Target, a DUF2141 domain-containing protein from Glaciecola: MNLFQQLTLGSILVLSATAFTQAAEIQLTVSNIQVAKGSIQIAIFNSEETYNNGKAVVTKSIKVTADKLDVSFPNLIDGEYAIKLLHDENDNGRLDTNLVGMPTEGYGFSNNAGRFGPASYADANFAVVGDTPITINIR

Starting binder, a nanobody: QVQLVESGGALVQPGGSLRLSCAASGFLENVWALRWYRQAPGKEREWVAGMLVDFGKLSYEDSVKGRFTISRDDARNTVYLQMNSLKPEDTAVYYCNVLARGNYWGQGTQVTVSS

Computed backbone of the complex, before any changes:
């Protein structure tokens, strides 16, 4: 009395899961540029640690030709970010401070934070989900 | 308490090279810039080189462009100034400066370029 075992060669269909990373984009408007000269320096941070240690995940330098500019940062992962701006009016990298320790050249932070000094990450961070418009005024 | 200590200043012949170091200790928050200044005898302190930390931008005073290089080593918390093709006009006390929520200075290191 023999039990017939059918050996079926089962094809294991391995579905290659292409990792769909949701591409997000920061759509930055820089406003209130007082002098149409030099460059706006832009730095984007994706955590409190990178923000405090100056380890931007994206940087860009844009020549100033008007009192505002628009710039996009594509291919980001959804998450928390913060932005620092500096208007280097003479492109010389010199950054002096006033008596209270703030740069004498124009600066800005996401959420328009930093009214009375350099903004903390807690004040500057914002959520990026998909295409995210944000406006930062140079102070 | 933040402290900056420069080292590497020396007497060197014209055309020679030196590397200055600036070791930082203590906690620095929100560093904007790392800078080198110099002061020759009888002159005001002048800016030489800078790094906008958050933005990765390097800039140099015209008389040192192509000869001097600012850099950093984050693991060692140290800023460097590589000085090549030194001239007698480069003779000065060199100061490290860190701009953060405060403005911090080292005590300086002497560089002398002479035959």
């Amino acid at each position: 009395m023999n039990l017939f075992q059918q050996l079926t060669l089962g094809s294991i269909l391995v579905l290659s899961a292409t990792a769909f990373t949701q591409a997000a984009e920061i759509q930055l408007t820089v406003s209130n540029i007082q002098v149409a000269k030099g460059s706006i320096q832009i730095a984007i941070f994706n955590s409190e640690e990178t923000y405090n240690n100056g380890k931007a995940v994206v940087t860009k330098s844009i020549k100033v030709t008007a009192d505002k500019l628009d710039v996009s940062f594509p291919n980001l992962i959804d998450g928390e970010y913060a932005i620092k701006l500096l208007h280097d009016e003479n492109d010389n990298g010199r950054l002096d401070t006033n008596l209270v320790g703030m740069p004498t050249e124009g600066y800005g932070f996401s959420n328009n934070a930093g009214r009375f000094g350099p903004a903390s990450y807690a004040d500057a961070n914002f959520a990026v989900v998909g295409d995210t418009p944000i406006t930062i005024n140079i102070r | 308490q933040v402290q900056l200590v420069e080292s590497g200043g020396a007497l060197v012949q014209p055309g020679g090279s030196l590397r200055l170091s600036c070791a930082a200790s203590g906690f620095l928050e929100n560093v904007w810039a790392l800078r080198w200044y110099r002061q020759a005898p009888g002159k005001e302190r002048e800016w030489v080189a800078g790094m906008l930390v958050d933005f990765g931008k390097l800039s140099y005073e015209d008389s040192v462009k192509g000869r001097f290089t600012i850099s950093r080593d984050d693991a060692r918390n140290t800023v460097y100034l590589q000085m090549n093709s030194l001239k007698p006009e480069d003779t000065a006390v060199y100061y490290c400066n860190v701009l953060a929520r405060g403005n911090y200075w080292g005590q300086g290191t002497q560089v002398t370029v002479s035959s």

The site spans target strands bearing Ala43, Phe45, Lys84 and Leu86, and loops bearing Gly93, Leu95, Gly101 and Pro118. Numbering runs sequentially along each chain, without an antibody scheme. All structures and effects on binding are computed, not measured. Each mutant is made from the best design so far, called the parent.

## Mutant 1

Q: How does tyrosine in place of Asp54, in CDR2, rate for binding?

A: Harmful, the prediction says. Asp54 forms a salt bridge with target Lys84 and rests against target Phe45. Tyrosine keeps both neighbours and reaches target Gly54, but offers the lysine a neutral hydrogen bond, probably a poor exchange for the charge pair.

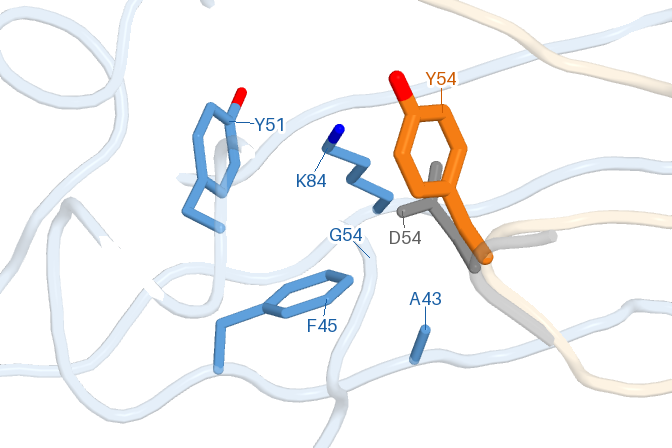
Tyrosine (orange) replaces Asp54 (gray) near target Phe45 and Lys84 (blue). Only one of the repeated predictions is pictured each time, with dashes for its possible hydrogen bonds; the text follows the consensus of the predictions, so the two can differ.

## Mutant 2

Q: Should methionine in place of Leu52, in CDR2, raise or lower binding?

A: Raise it, by prediction, making this the parent. Methionine keeps leucine's contacts with target Leu86, Gly93 and Leu95 and adds Arg94. Its reach may help, but other contacts change too: binder Asn30 gains a hydrogen bond to target Tyr51, while binder Arg35 loses one to target Leu95.

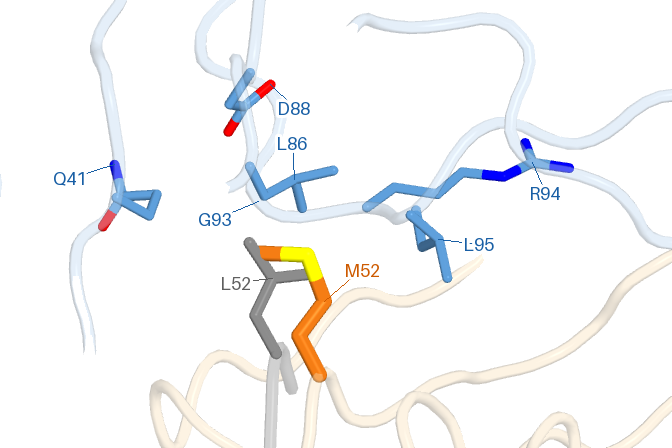
Methionine replaces Leu52 near target Leu86, Arg94 and Leu95.

## Mutant 3

Q: Does phenylalanine in place of Arg101, in CDR3, weaken binding?

A: Yes, in the model it does. Arginine hydrogen-bonds to the backbone of target Pro118. The ring lies against target Met102, Pro103, Tyr107, Gly117 and Pro118, but apparently cannot repay the loss of that bond and of contacts at binder Glu29 and Asn30.

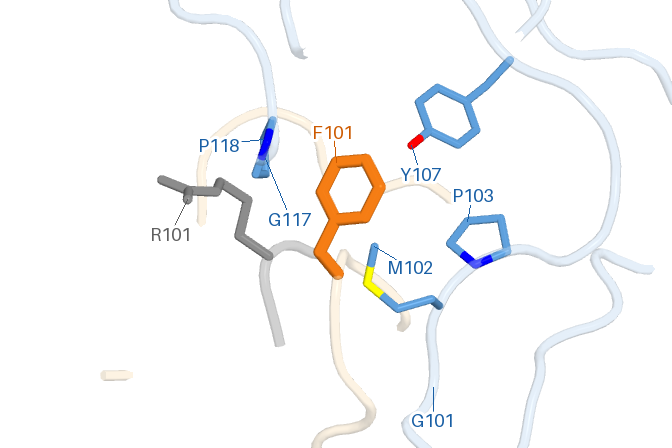
Phenylalanine replaces Arg101 near target Met102, Tyr107 and Pro118.

## Mutant 4

Q: Does lysine in place of Glu29, in CDR1, tighten or loosen the complex?

A: Neither; modelled binding is about the same, and the parent stays. Glutamate touches target Asn52 and Ser120, whereas lysine only grazes Asn52. The pose shifts, with gains and losses elsewhere that may cancel.

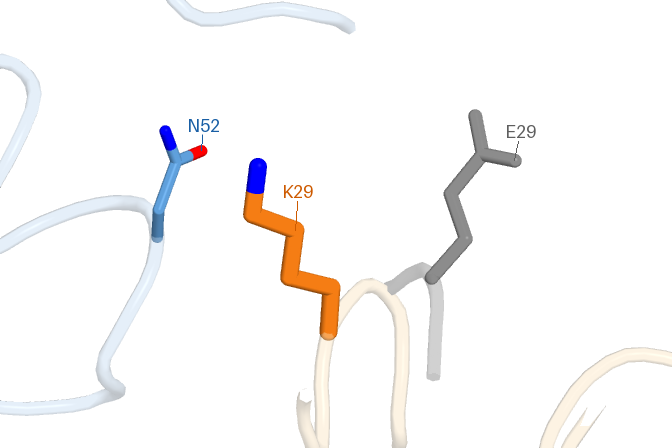
Lysine replaces Glu29 near target Asn52.

## Mutant 5

Q: Is histidine in place of Asn103, in CDR3, predicted to improve on the parent?

A: No, it is a step backward. Asparagine hydrogen-bonds to the backbone of target Val100. The bulkier histidine merely brushes target Asp96, so the missing bond is a plausible cause.

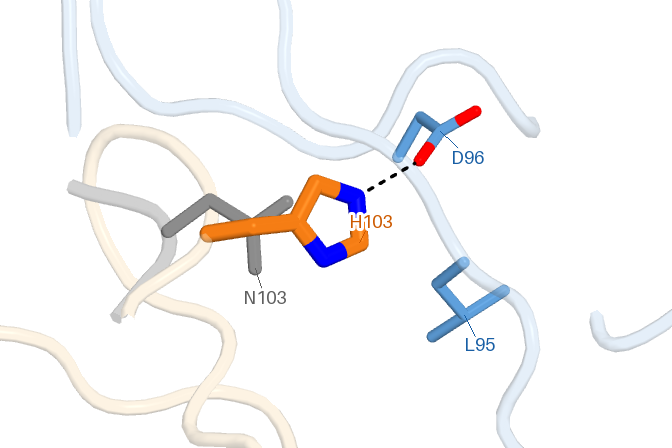
Histidine replaces Asn103 near target Leu95 and Asp96.

## Mutant 6

Q: How does arginine in place of Ala100, in CDR3, rate for binding?

A: Beneficial, as computed, and it is carried forward. Direct contacts do not explain why: alanine skims target Pro118, and arginine skims target Gly101. The benefit may be indirect, since binder Arg35 regains its hydrogen bond to the backbone of target Leu95 and binder Phe55 again meets target Lys84.

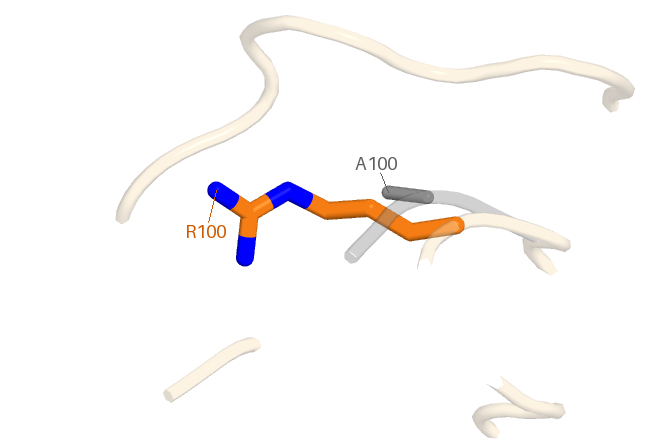
Arginine replaces Ala100, with no target residue near enough to draw.

## Mutant 7

Q: With Arg100 now beside it, should phenylalanine in place of Arg101 raise or lower binding?

A: Lower it, by prediction. Here Arg101 hydrogen-bonds to the backbone of target Val100. Phenylalanine cannot do so and finds only target Pro118, probably too little compensation.

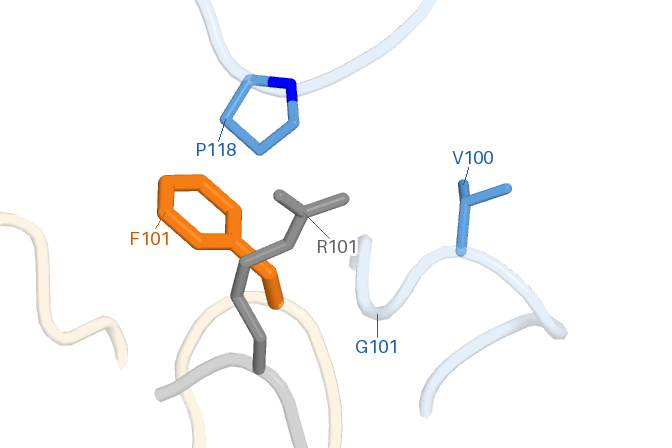
Phenylalanine replaces Arg101 near target Val100 and Pro118.

## Mutant 8

Q: Do proline in place of Lys57, threonine in place of Ser59 and phenylalanine in place of Arg101 together weaken binding?

A: Yes, predicted binding falls sharply. In the parent, CDR2's Lys57 pairs with target Asp88, while Ser59 and Arg101 hydrogen-bond to the target backbone at Gly93 and Val100. No reliable pose emerges for the mutant. Proline removes a charge and may distort CDR2, but no single mutation can be blamed.

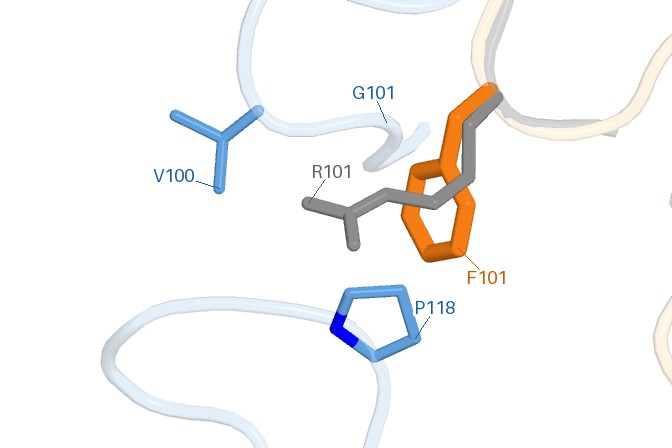
Phenylalanine replaces Arg101, overlaid on the parent's pose near target Val100 and Pro118.

## Mutant 9

Q: Does restoring leucine in place of Met52 tighten or loosen the complex?

A: Neither, in the model, so methionine stays. Both hydrophobic side chains touch target Leu86 and Gly93, and leucine adds Leu95. Methionine's earlier advantage seems to depend on its surroundings.

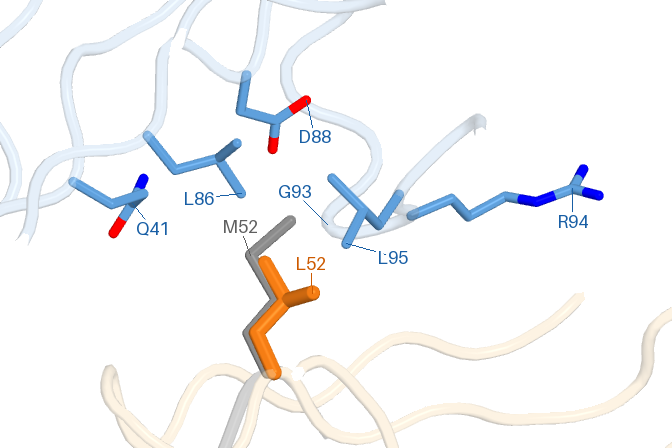
Leucine replaces Met52 near target Leu86, Gly93 and Leu95.

## Mutant 10

Q: Are alanine in place of Leu99, valine in place of Arg100 and alanine in place of Gly102 together a predicted improvement?

A: No, a large step backward. Binder Leu99 leans on target Leu95 and Thr97, whereas alanine scarcely reaches Thr97. The other two CDR3 positions make only glancing contacts before and after. Lost hydrophobic packing is a plausible cause, though the three effects cannot be separated.

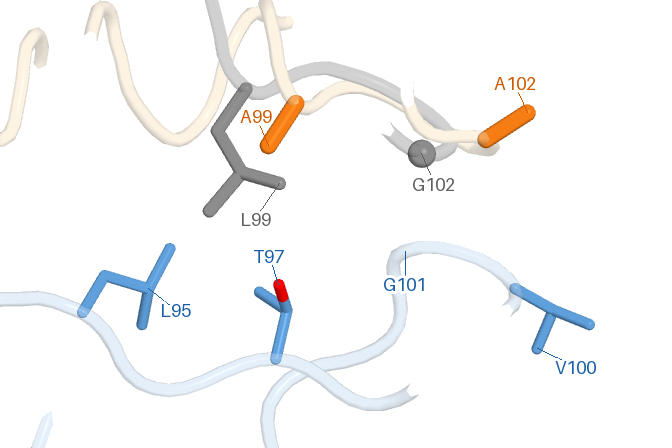
Alanines replace Leu99 and Gly102 near target Leu95, Thr97 and Val100.

## Mutant 11

Q: How do leucine in place of Met52, asparagine in place of Leu99 and phenylalanine in place of Arg101 rate together?

A: Beneficial, the prediction says, and all three enter the parent. Leu52 adds contacts with target Arg94 and Leu95. Asn99 keeps target Leu95, gives up Thr97 and hydrogen-bonds to the backbone of target Gly101. Phe101 trades arginine's bond to target Val100 for a broad patch of target Met102, Pro103, Tyr107, Gly117 and Pro118.

Phenylalanine alone is unfavourable in two earlier parents, once despite reaching this patch. Perhaps Asn99 supplies the backbone anchor lost with arginine, but only the combination can be credited.

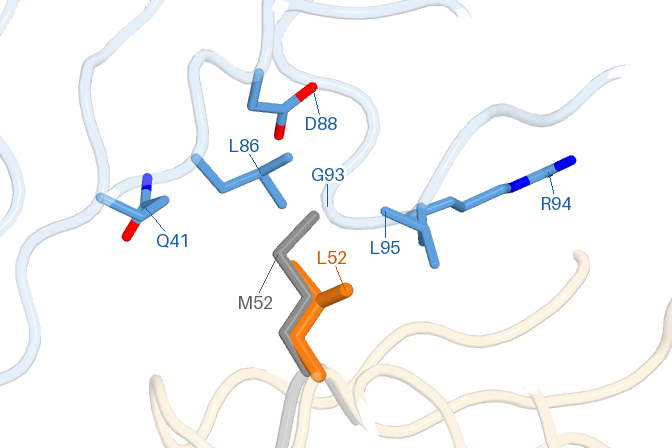
Leucine replaces Met52 near target Leu86, Arg94 and Leu95.

## Mutant 12

Q: Should alanine in place of Leu52, with aspartates in place of Ser59 and Arg100, raise or lower binding?

A: Lower it greatly, by prediction. In the parent, Leu52 covers target Leu86 and Gly93 through Leu95, Ser59 bonds to target Gly93, and Arg100 has no steady partner. The mutant cannot be placed with confidence. Lost packing and added negative charge could both contribute.

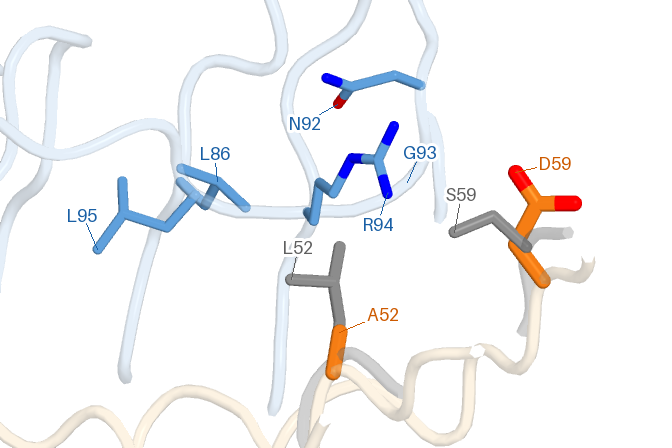
Alanine replaces Leu52 and aspartate replaces Ser59 near target Leu86 and Gly93.

## Mutant 13

Q: Does aspartate in place of Glu29 weaken binding?

A: No, computed binding looks unaffected, and the parent stays. Both acids touch target Asn52, so side-chain length seems to matter little here.

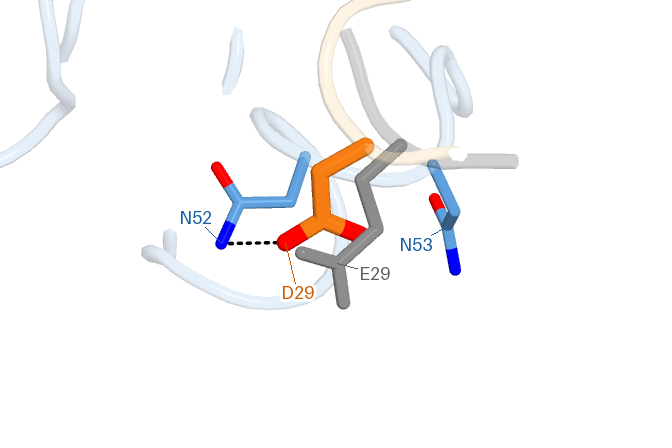
Aspartate replaces Glu29 near target Asn52 and Asn53.

## Mutant 14

Q: Does lysine in place of Phe55, in CDR2, tighten or loosen the complex?

A: It greatly loosens the modelled complex, leaving no dependable pose. The ring lies across two target strands, Gln41 to Ala43 and Lys84 to Leu86. Lysine lacks that flat face and would presumably bring positive charge close to target Lys84.

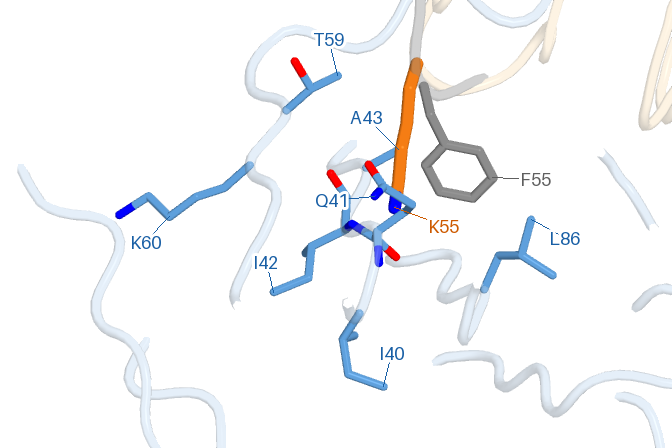
Lysine replaces Phe55, overlaid on the parent's pose near target Gln41, Ala43 and Leu86.

## Mutant 15

Q: Is threonine in place of Phe101 predicted to improve on the parent?

A: No, it is a setback. The ring's contacts with the patch around target Pro103, Tyr107 and Pro118 disappear, and binder Trp32 loses target Leu86 and Tyr107. Threonine makes no lasting contact, probably because it is too short.

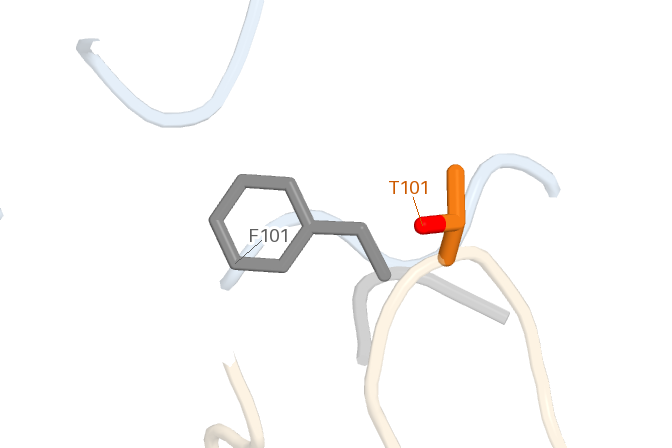
Threonine replaces Phe101, with no target residue near enough to draw.

## Mutant 16

Q: How does leucine in place of Ala33, in CDR1, rate for binding?

A: Very harmful, as computed. Either residue touches target Leu95, but with leucine present, binder Arg35 loses its hydrogen bond to that residue and binder Asn99 loses its contact there. The extra bulk probably crowds them out.

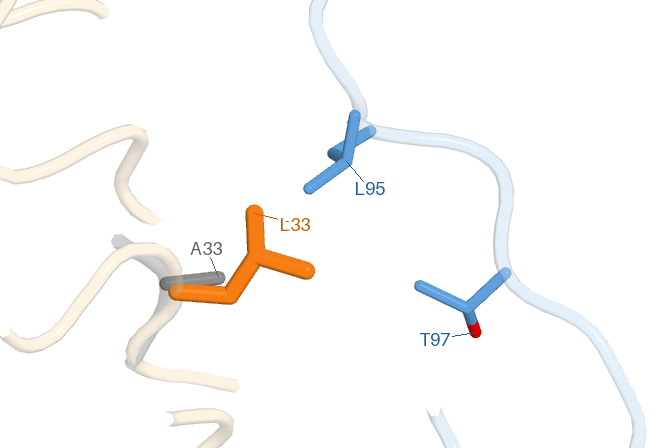
Leucine replaces Ala33 near target Leu95 and Thr97.

## What the target favours

Mutant 11 is the best design overall: QVQLVESGGALVQPGGSLRLSCAASGFLENVWALRWYRQAPGKEREWVAGMLVDFGKLSYEDSVKGRFTISRDDARNTVYLQMNSLKPEDTAVYYCNVNRFGNYWGQGTQVTVSS

It differs from the start by Asn99, Arg100 and Phe101, and is predicted to bind far better, with a confidently modelled interface.

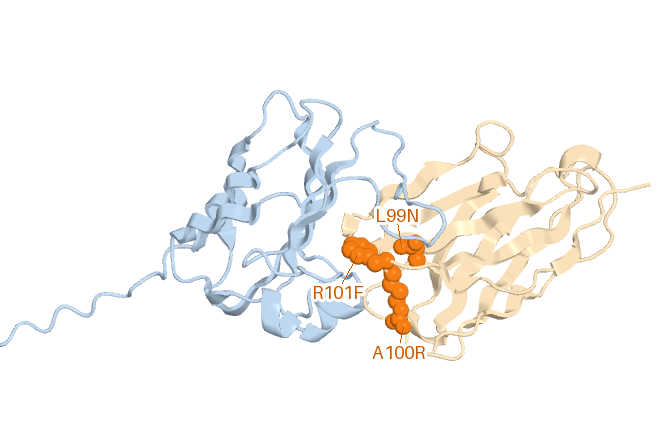
The final complex shows the target in pale blue, the binder in pale orange and the changed side chains as orange spheres.

The predictions favour a hydrophobic centre on the binder: aromatic Phe55 across the target strands, leucine or methionine at 52 against target Leu86, and Trp32, which is never varied. Around it they favour an acid at 54 facing target Lys84, a small residue at 33, and hydrogen bonds to the target's loop backbone, such as those from binder Arg35 and Ser59. In CDR3 they prefer Arg100 and Asn103, and Phe101 when Asn99 and Leu52 accompany it. Binder position 29 tolerates either charge.

They argue against bulk at 33, lysine at 55, giving up the salt bridge at 54, and trading a backbone hydrogen bond for packing alone. Alanine at 52 or 99 also looks risky, though each is seen only alongside other mutations.